# Designing a minibinder for a calcineurin-like phosphoesterase

The target is a bacterial calcineurin-like phosphoesterase domain-containing protein.

Target sequence: MTLRTETWYTSDLHIGHRLVANLRGFAETTDHDAEIAERWDRLVGDNDVVWVLGDISGGGRSSQLRALAWLADRPGTKHLVAGNHDGVHPMHVDAHKLLPAYLQTFASVQQSARRKLAGHYILLSHFPYLDADQQDVRDARFNQWKMADLGAWLLHGHIHSSRRLAGRTIHVGLDAWGLSPVSLNVIAELIQKDRTDVAGDN

Starting binder sequence: MRFKIDVPDDQETELIWAQFWKDEDGNIMARPIFYLKDKKTGKAVGLIEAFGILQVLDDGSAVIKNNKTTRFDDNN

Backbone model:
């Protein structure tokens, strides 16, 4: 059997996070975490790559360590684009303290990335693009880490809604995808459909 | 995370991005990118990229050993 490497995108796992598990309809975090594991393990092969666009836990030292152990049991090579609940994000003064533990599970850690997909450079961030009209002061504290919208396709998490697509942004969080990672092919199809429906050639 | 990066005394750095990974020998590698800012005006005067082995000091600050530092001015 010839295996092919596939690439997957996901975010906002919130492993072990009671509030988020409850909002997703689980009474217990163990059931929540097991459901996400089942979906991941069914889809992702051992030679696949998964980009996790942040928020592996609800935060805190012990919760992050448990989420890292949970992720280590999942197949695939994992890369982290850090979110606000990930202690290794540079927004945290002590981000260095957990970095060695994160790098036992993740092959790399960053706050944004660029990938080539379907003839486009696409951006990766935990956050959606900066919205100057946003009035939520709690979320505005992250504005330094949000990208300006200059027209590039963006994959992101953070918003915890069922919305998958808005303009040239694709939300890959679990809440929009039935608690499953999103394949590169699905992302490519969304981008290519927008290209033929909206813009001419390049 | 605070990095100790050599810059002129009238300038300071603001971290804007960093990538971390492990190399084949188990070293934690770091590639941070900073705005380089004039202390008097607060205006960005360039970008600086560092690259090397991350070492965290006793005071919690970070240095990059075997560092290759590259400075980018306007319109390189």
């Amino acid at each position: 059997m010839t295996l092919r490497t596939e690439t997957w995108y996901t975010s906002d796992l919130h492993i072990g996070h009671r509030l988020v598990a409850n909002l997703r309809g689980f009474a217990e975090t163990t059931d929540h975490d097991a459901e996400i594991a089942e979906r991941w393990d069914r889809l992702v092969g051992d030679n696949d790559v998964v980009w996790v666009l942040g928020d592996i836990s609800g935060g805190g030292r012990s919760s992050q360590l448990r989420a890292l152990a949970w992720l280590a049991d999942r197949p695939g090579t994992k890369h982290l684009v850090a979110g606000n609940h990930d202690g290794v994000h540079p927004m945290h003064v002590d981000a260095h303290k957990l970095l060695p533990a994160y790098l036992q599970t993740f092959a790399s850690v960053q706050q944004s990335a660029r990938r080539k997909l379907a003839g486009h450079y696409i951006l990766l961030s935990h956050f959606p693009y900066l919205d100057a009209d946003q009035q939520d002061v709690r979320d505005a504290r992250f504005n330094q880490w949000k990208m300006a919208d200059l027209g590039a396709w963006l994959l992101h998490g953070h918003i915890h809604s069922s919305r998958r697509l808005a303009g040239r942004t694709i939300h890959v969080g679990l809440d929009a995808w039935g608690l499953s990672p999103v394949s590169l092919n699905v992302i490519a199809e969304l981008i290519q459909k927008d290209r033929t429906d909206v813009a001419g050639d390049n | 995370m605070r990095f100790k990066i050599d810059v002129p005394d009238d300038q300071e750095t603001e971290l804007i991005w960093a990538q971390f990974w492990k190399d084949e020998d188990g070293n934690i590698m770091a590639r941070p990118i900073f705005y380089l800012k004039d202390k008097k005006t607060g205006k960005a005067v360039g970008l600086i990229e560092a690259f090397g082995i991350l070492q965290v000091l006793d005071d919690g600050s970070a240095v990059i050993k075997n560092n290759k530092t590259t400075r980018f001015d306007d319109n390189n």

Every structure here is a computed model, and every statement about binding is a prediction from it, not a measurement.

## Q11→K, W17→L and N67→P

The starting design is the first parent. Its W17 lies against target Q110 and hydrogen-bonds to target S112, including its backbone, while Q11 and N67 make no lasting contact.

Predicted affinity decreases sharply, and no reliable complex emerges. Leucine cannot form side-chain hydrogen bonds, which may matter at this polar site, but the proline could also disturb the binder's loop.

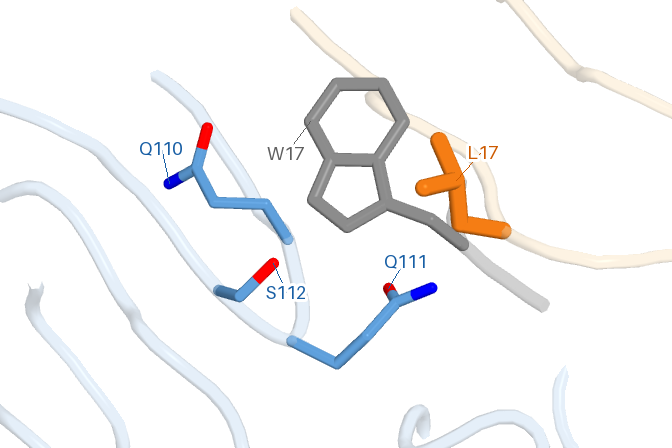
Binder W17→L beside target Q110, Q111 and S112, with the old side chain gray, the new one orange and target residues blue. Only one of the repeated predictions is pictured each time, with dashes for its possible hydrogen bonds; the description keeps to bonds found in a majority of the models.

## M1→L and L15→N

Binder M1 rests on target A95 and H96 and makes a backbone hydrogen bond with H92. Binder L15 covers target P90.

The variant scores below the parent, and its placement is uncertain. Asparagine is a poor partner for a nonpolar proline ring, and branched leucine may not fit where flexible methionine does.

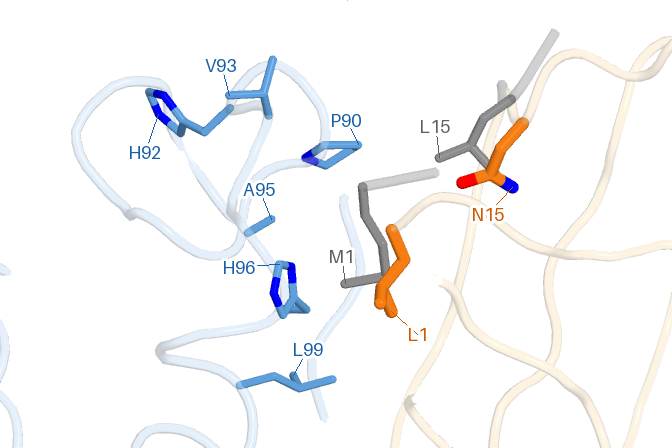
Binder M1→L and L15→N near target P90, H92, A95 and H96.

## I16→G, I28→V and L54→I

Binder I28 sits against target P100 and L103. Binder I16 and L54 only graze target W145 and L99, respectively.

Together, these substitutions are predicted to be strongly deleterious, leaving no dependable binding pose. All three lie in strands: glycine may loosen the sheet, while valine offers less nonpolar surface than isoleucine.

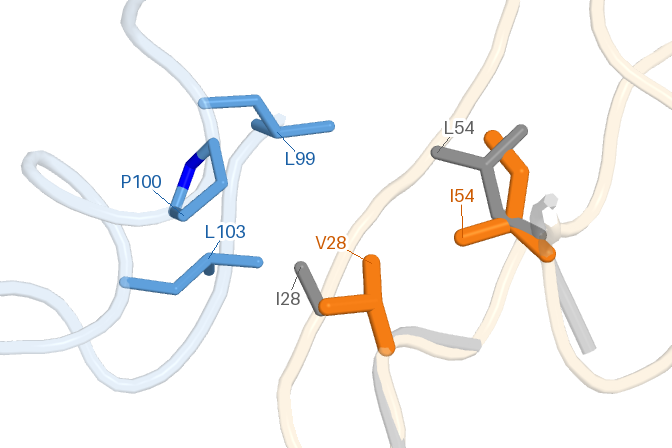
Binder I28→V and L54→I, overlaid on the parent's pose, near target L99, P100 and L103.

## W17→T and K22→Y

Binder W17 contacts target Q110 and S112, and binder K22 leans on target L103.

This variant far outperforms the parent in silico and replaces it. T17 hydrogen-bonds to target Q111 and to the backbone of both Q111 and S112. Y22 keeps the L103 contact and adds a hydrogen bond to the backbone of target P100. Elsewhere, binder L15 reaches target W145 and binder F20 reaches L103. Threonine favors strands and holds its hydroxyl close to the main chain, which plausibly suits this polar loop, although the two substitutions share the credit.

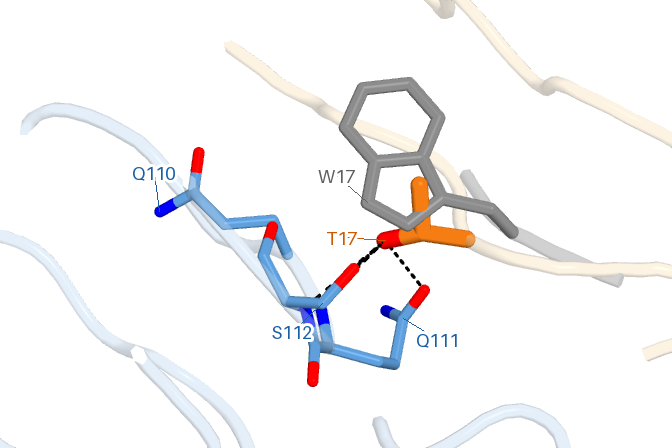
Binder W17→T beside target Q110, Q111 and S112.

## M1→R, L15→T and Y22→E

In the new parent, M1 forms backbone hydrogen bonds with target P90 and H92 and rests on A95 and H96. Binder L15 touches target P90 and W145, and binder Y22 engages P100 and L103.

The variant scores far below the parent and cannot be placed with confidence. Each substitution brings charge or polarity to a largely nonpolar contact, a likely shared cost.

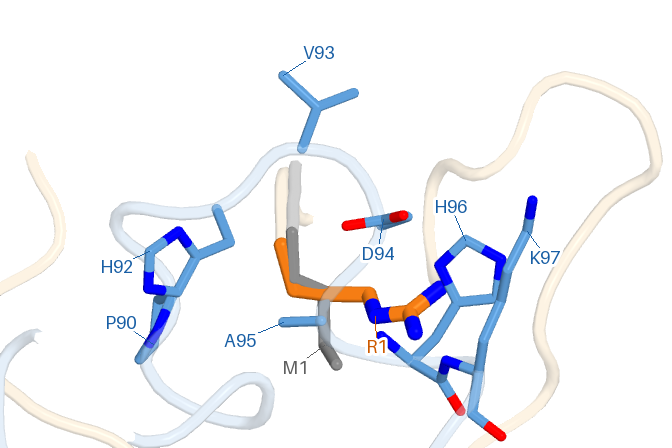
Binder M1→R, overlaid on the parent's pose, near target H92, A95 and H96.

## M1→Q and V56→S

Both M1 and V56 of the binder press against target H96.

A large decrease in predicted affinity follows, with no trustworthy pose. A histidine ring can stack against nonpolar side chains, and making both of these neighbors polar probably weakens that packing.

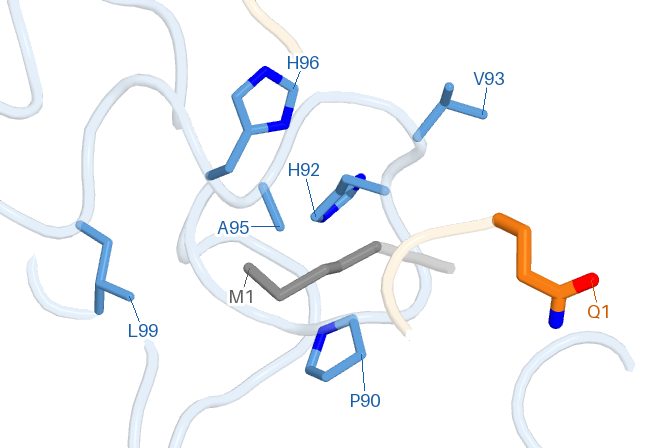
Binder M1→Q, overlaid on the parent's pose, near target H92, A95 and H96.

## T17→W, F20→Y and V56→I

Binder T17 hydrogen-bonds to target Q111 and S112. Binder F20 nestles among target L99, L103 and V109, pairing backbones with V109, and binder V56 touches H96.

The variant underperforms badly in silico. Y20 and I56 keep their predecessors' contacts, but W17 returns to Q110 and S112 without bonding to Q111. Also lost are the binder's M1 bond to target P90, its L15 contact with W145 and its Y22 bond to P100. Bulky tryptophan may shift the strand, which would fit the earlier gain with threonine, though the other substitutions could contribute.

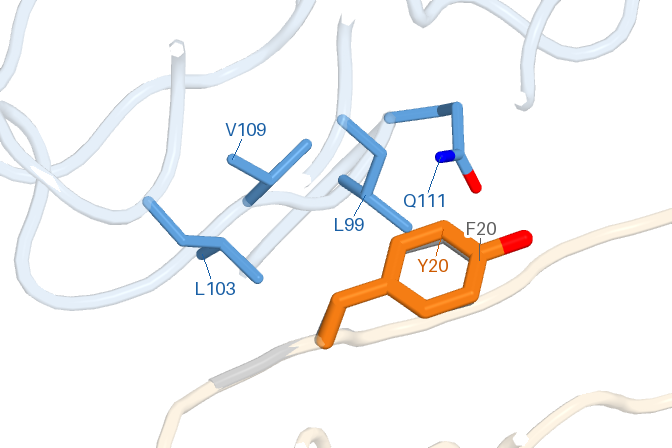
Binder F20→Y among target L99, L103, V109 and Q111.

## L15→F, A18→L and F20→Y

Binder L15 touches target P90 and W145, A18 hydrogen-bonds through its backbone to target Q111, and F20 occupies the patch around target V109.

Predicted affinity decreases steeply, and the model finds no convincing arrangement. All three side chains grow, so crowding along the contacting strand is a reasonable explanation.

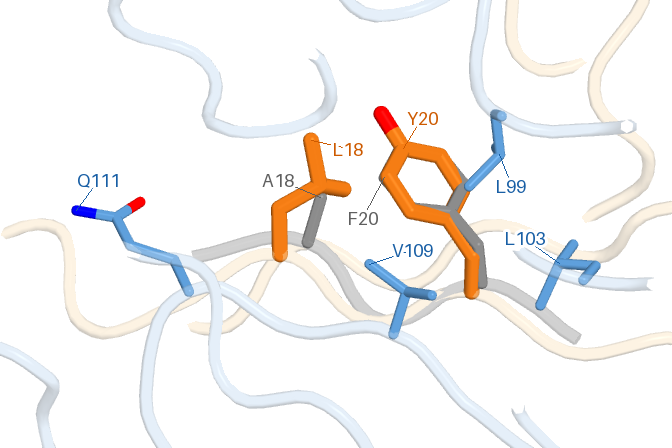
Binder F20→Y and A18→L near target L99, L103, V109 and Q111.

## Y22→K and F51→E

Binder Y22 bonds to the backbone of target P100 and lies on L103. Binder F51 has no persistent target contact.

The pair is predicted to be highly deleterious. K22 keeps only the L103 contact, and E51 stays away from the target. Binder I16 gains a backbone bond to target Q111, but T17 loses its bonds to that residue and L15 leaves target W145. Glutamate in place of a strand phenylalanine might unsettle the binder's fold, but neither substitution is tested alone.

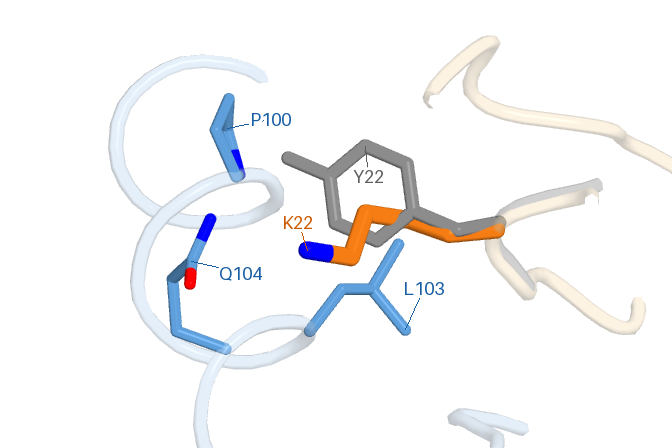
Binder Y22→K near target P100, L103 and Q104.

## L15→I and Y22→K

Binder L15 contacts target P90 and W145, while binder Y22 contacts P100 and L103.

This variant also scores well below the parent, by a large margin, and its pose is unresolved. Isoleucine branches closer to the backbone than leucine and may fit less well between P90 and W145. Its effect cannot be separated from the lysine's here.

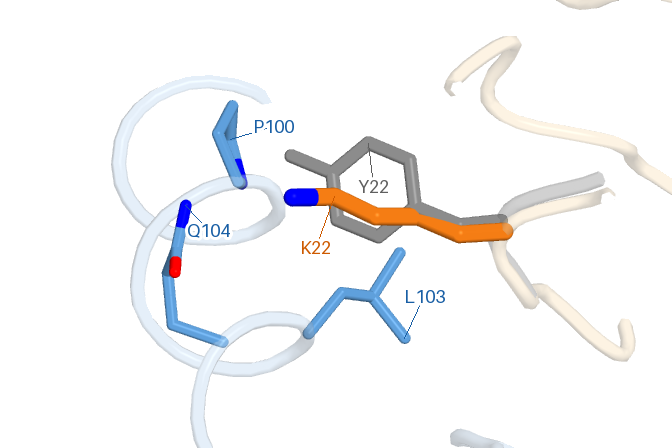
Binder Y22→K beside target P100, L103 and Q104.

## M1→S, T17→N and A18→Q

Binder M1 sits on target A95 and H96, and binder T17 and A18 supply hydrogen bonds to target Q111, with T17 also reaching S112.

In silico, the variant greatly underperforms, yielding no credible complex. Serine gives up most of methionine's packing surface. Asparagine is polar like threonine but less suited to strands, so polarity alone may not suffice at position 17.

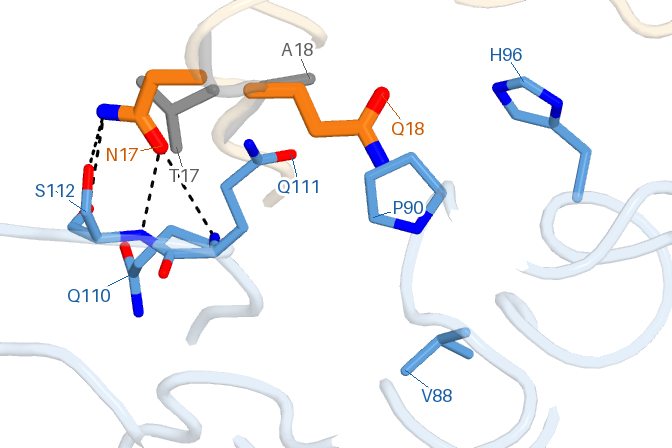
Binder T17→N and A18→Q near target Q110, Q111 and S112.

## E14→R and W21→E

Binder E14 just brushes target Q144, and binder W21 lies against target S108.

Predicted affinity decreases heavily, and the binder's position becomes uncertain. Losing the broad tryptophan ring may remove support from both the interface and the sheet, although the charge reversal at position 14 could matter too.

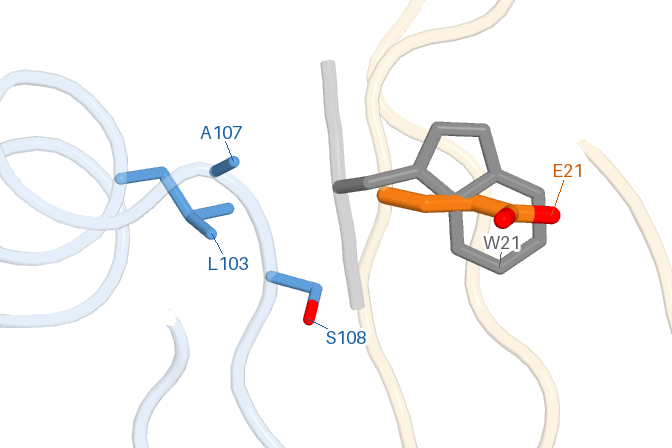
Binder W21→E, overlaid on the parent's pose, near target L103, A107 and S108.

## Y22→K, G46→A and A62→V

Binder Y22 engages target P100 and L103, whereas G46 and A62 have no regular contact with the target.

The combination is predicted to be strongly beneficial and becomes the parent, with T17 carried forward. V62 now meets target H96, and A46 makes no lasting contact. K22 retains L103 without the P100 bond, and binder F20 loses its L103 contact. Valine probably adds useful packing around H96, and alanine may steady its strand. Since Y22→K appears in both lower- and higher-scoring variants, the accompanying substitutions likely decide the result, and tyrosine's hydrogen bond seems dispensable.

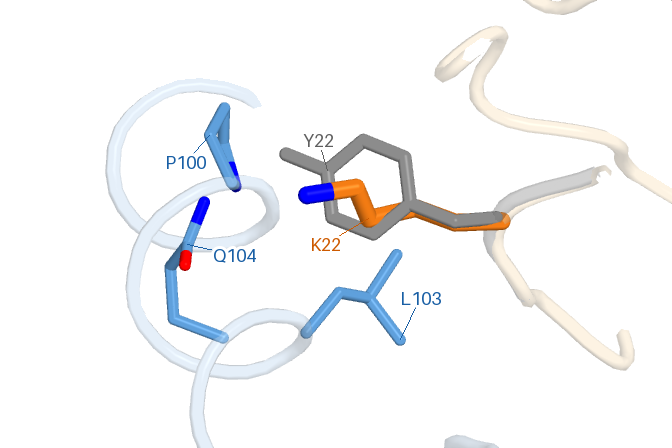
Binder Y22→K alongside target P100, L103 and Q104.

## M1→K and F20→K

Binder M1 now rests on target P90, A95 and H96, with backbone bonds to P90 and H92. Binder F20 contacts target L99 and V109 and pairs with the V109 backbone.

The variant scores far below the parent and has no well-defined pose. Both lysines would bring a charge into a largely nonpolar site, which is probably costly.

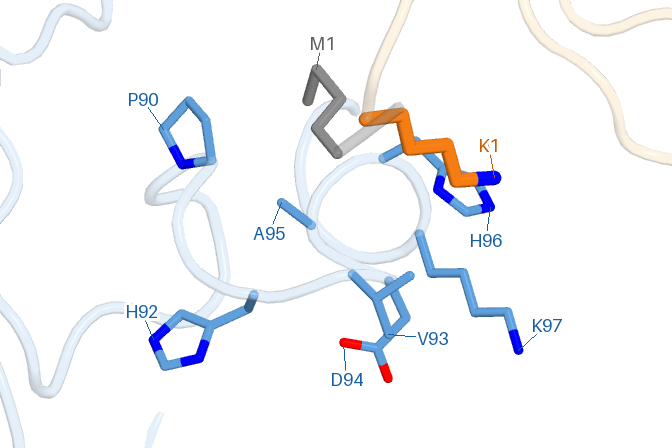
Binder M1→K, overlaid on the parent's pose, near target P90, A95 and H96.

## I5→V and Q19→K

Binder I5 makes no sustained target contact. Binder Q19 lies along target Q110 and hydrogen-bonds to it.

The substitutions are predicted to be neutral, and the parent is kept. V5 stays clear of the target, while K19 preserves the packing on Q110 without the hydrogen bond, suggesting that this bond contributes little.

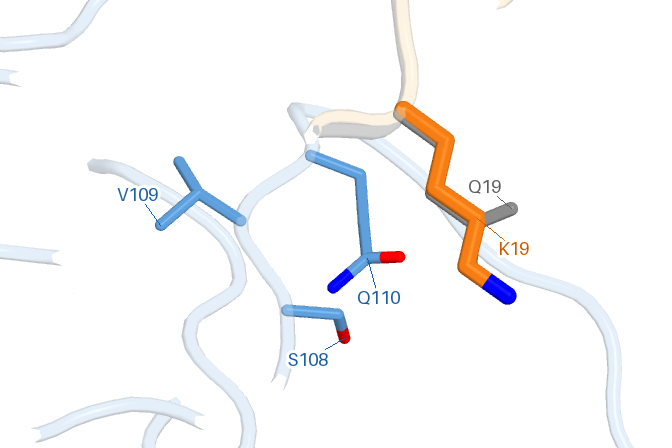
Binder Q19→K near target S108, V109 and Q110.

## The best design and what the target favors

The best design carries W17→T, G46→A and A62→V, with position 22 back to lysine. Its modeled interface is confident, and its predicted affinity is far above that of the starting design.

Final binder sequence: MRFKIDVPDDQETELITAQFWKDEDGNIMARPIFYLKDKKTGKAVALIEAFGILQVLDDGSVVIKNNKTTRFDDNN

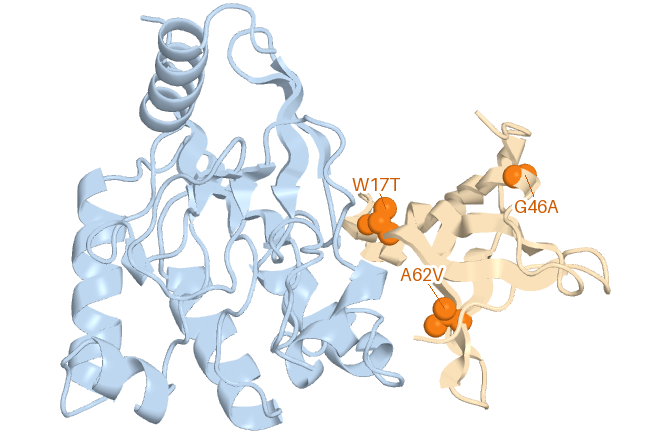
The whole final complex, with the target pale blue, the binder pale orange and side chains that differ from the start as orange spheres.

The predictions favor a binder strand running along target residues 108–112, held by backbone hydrogen bonds from binder A18 to Q111 and from F20 to V109. At binder position 17 they favor compact, polar threonine, which bonds to target Q111 and S112.

Around this strand, they favor nonpolar side chains: binder M1, V56 and V62 around target H96, L15 against P90 and W145, F20 against L99 and V109, I28 against L99, P100 and L103, and W21 over S108. Binder positions 19 and 22 seem more tolerant, with glutamine or lysine lying on target Q110 and lysine or tyrosine on L103.

The predictions argue against charged or polar replacements at the nonpolar contacts, added bulk at binder positions 15, 17, 18 and 20, and changes likely to weaken the sheet. Because every variant combines substitutions, these preferences are inferences from patterns rather than isolated effects.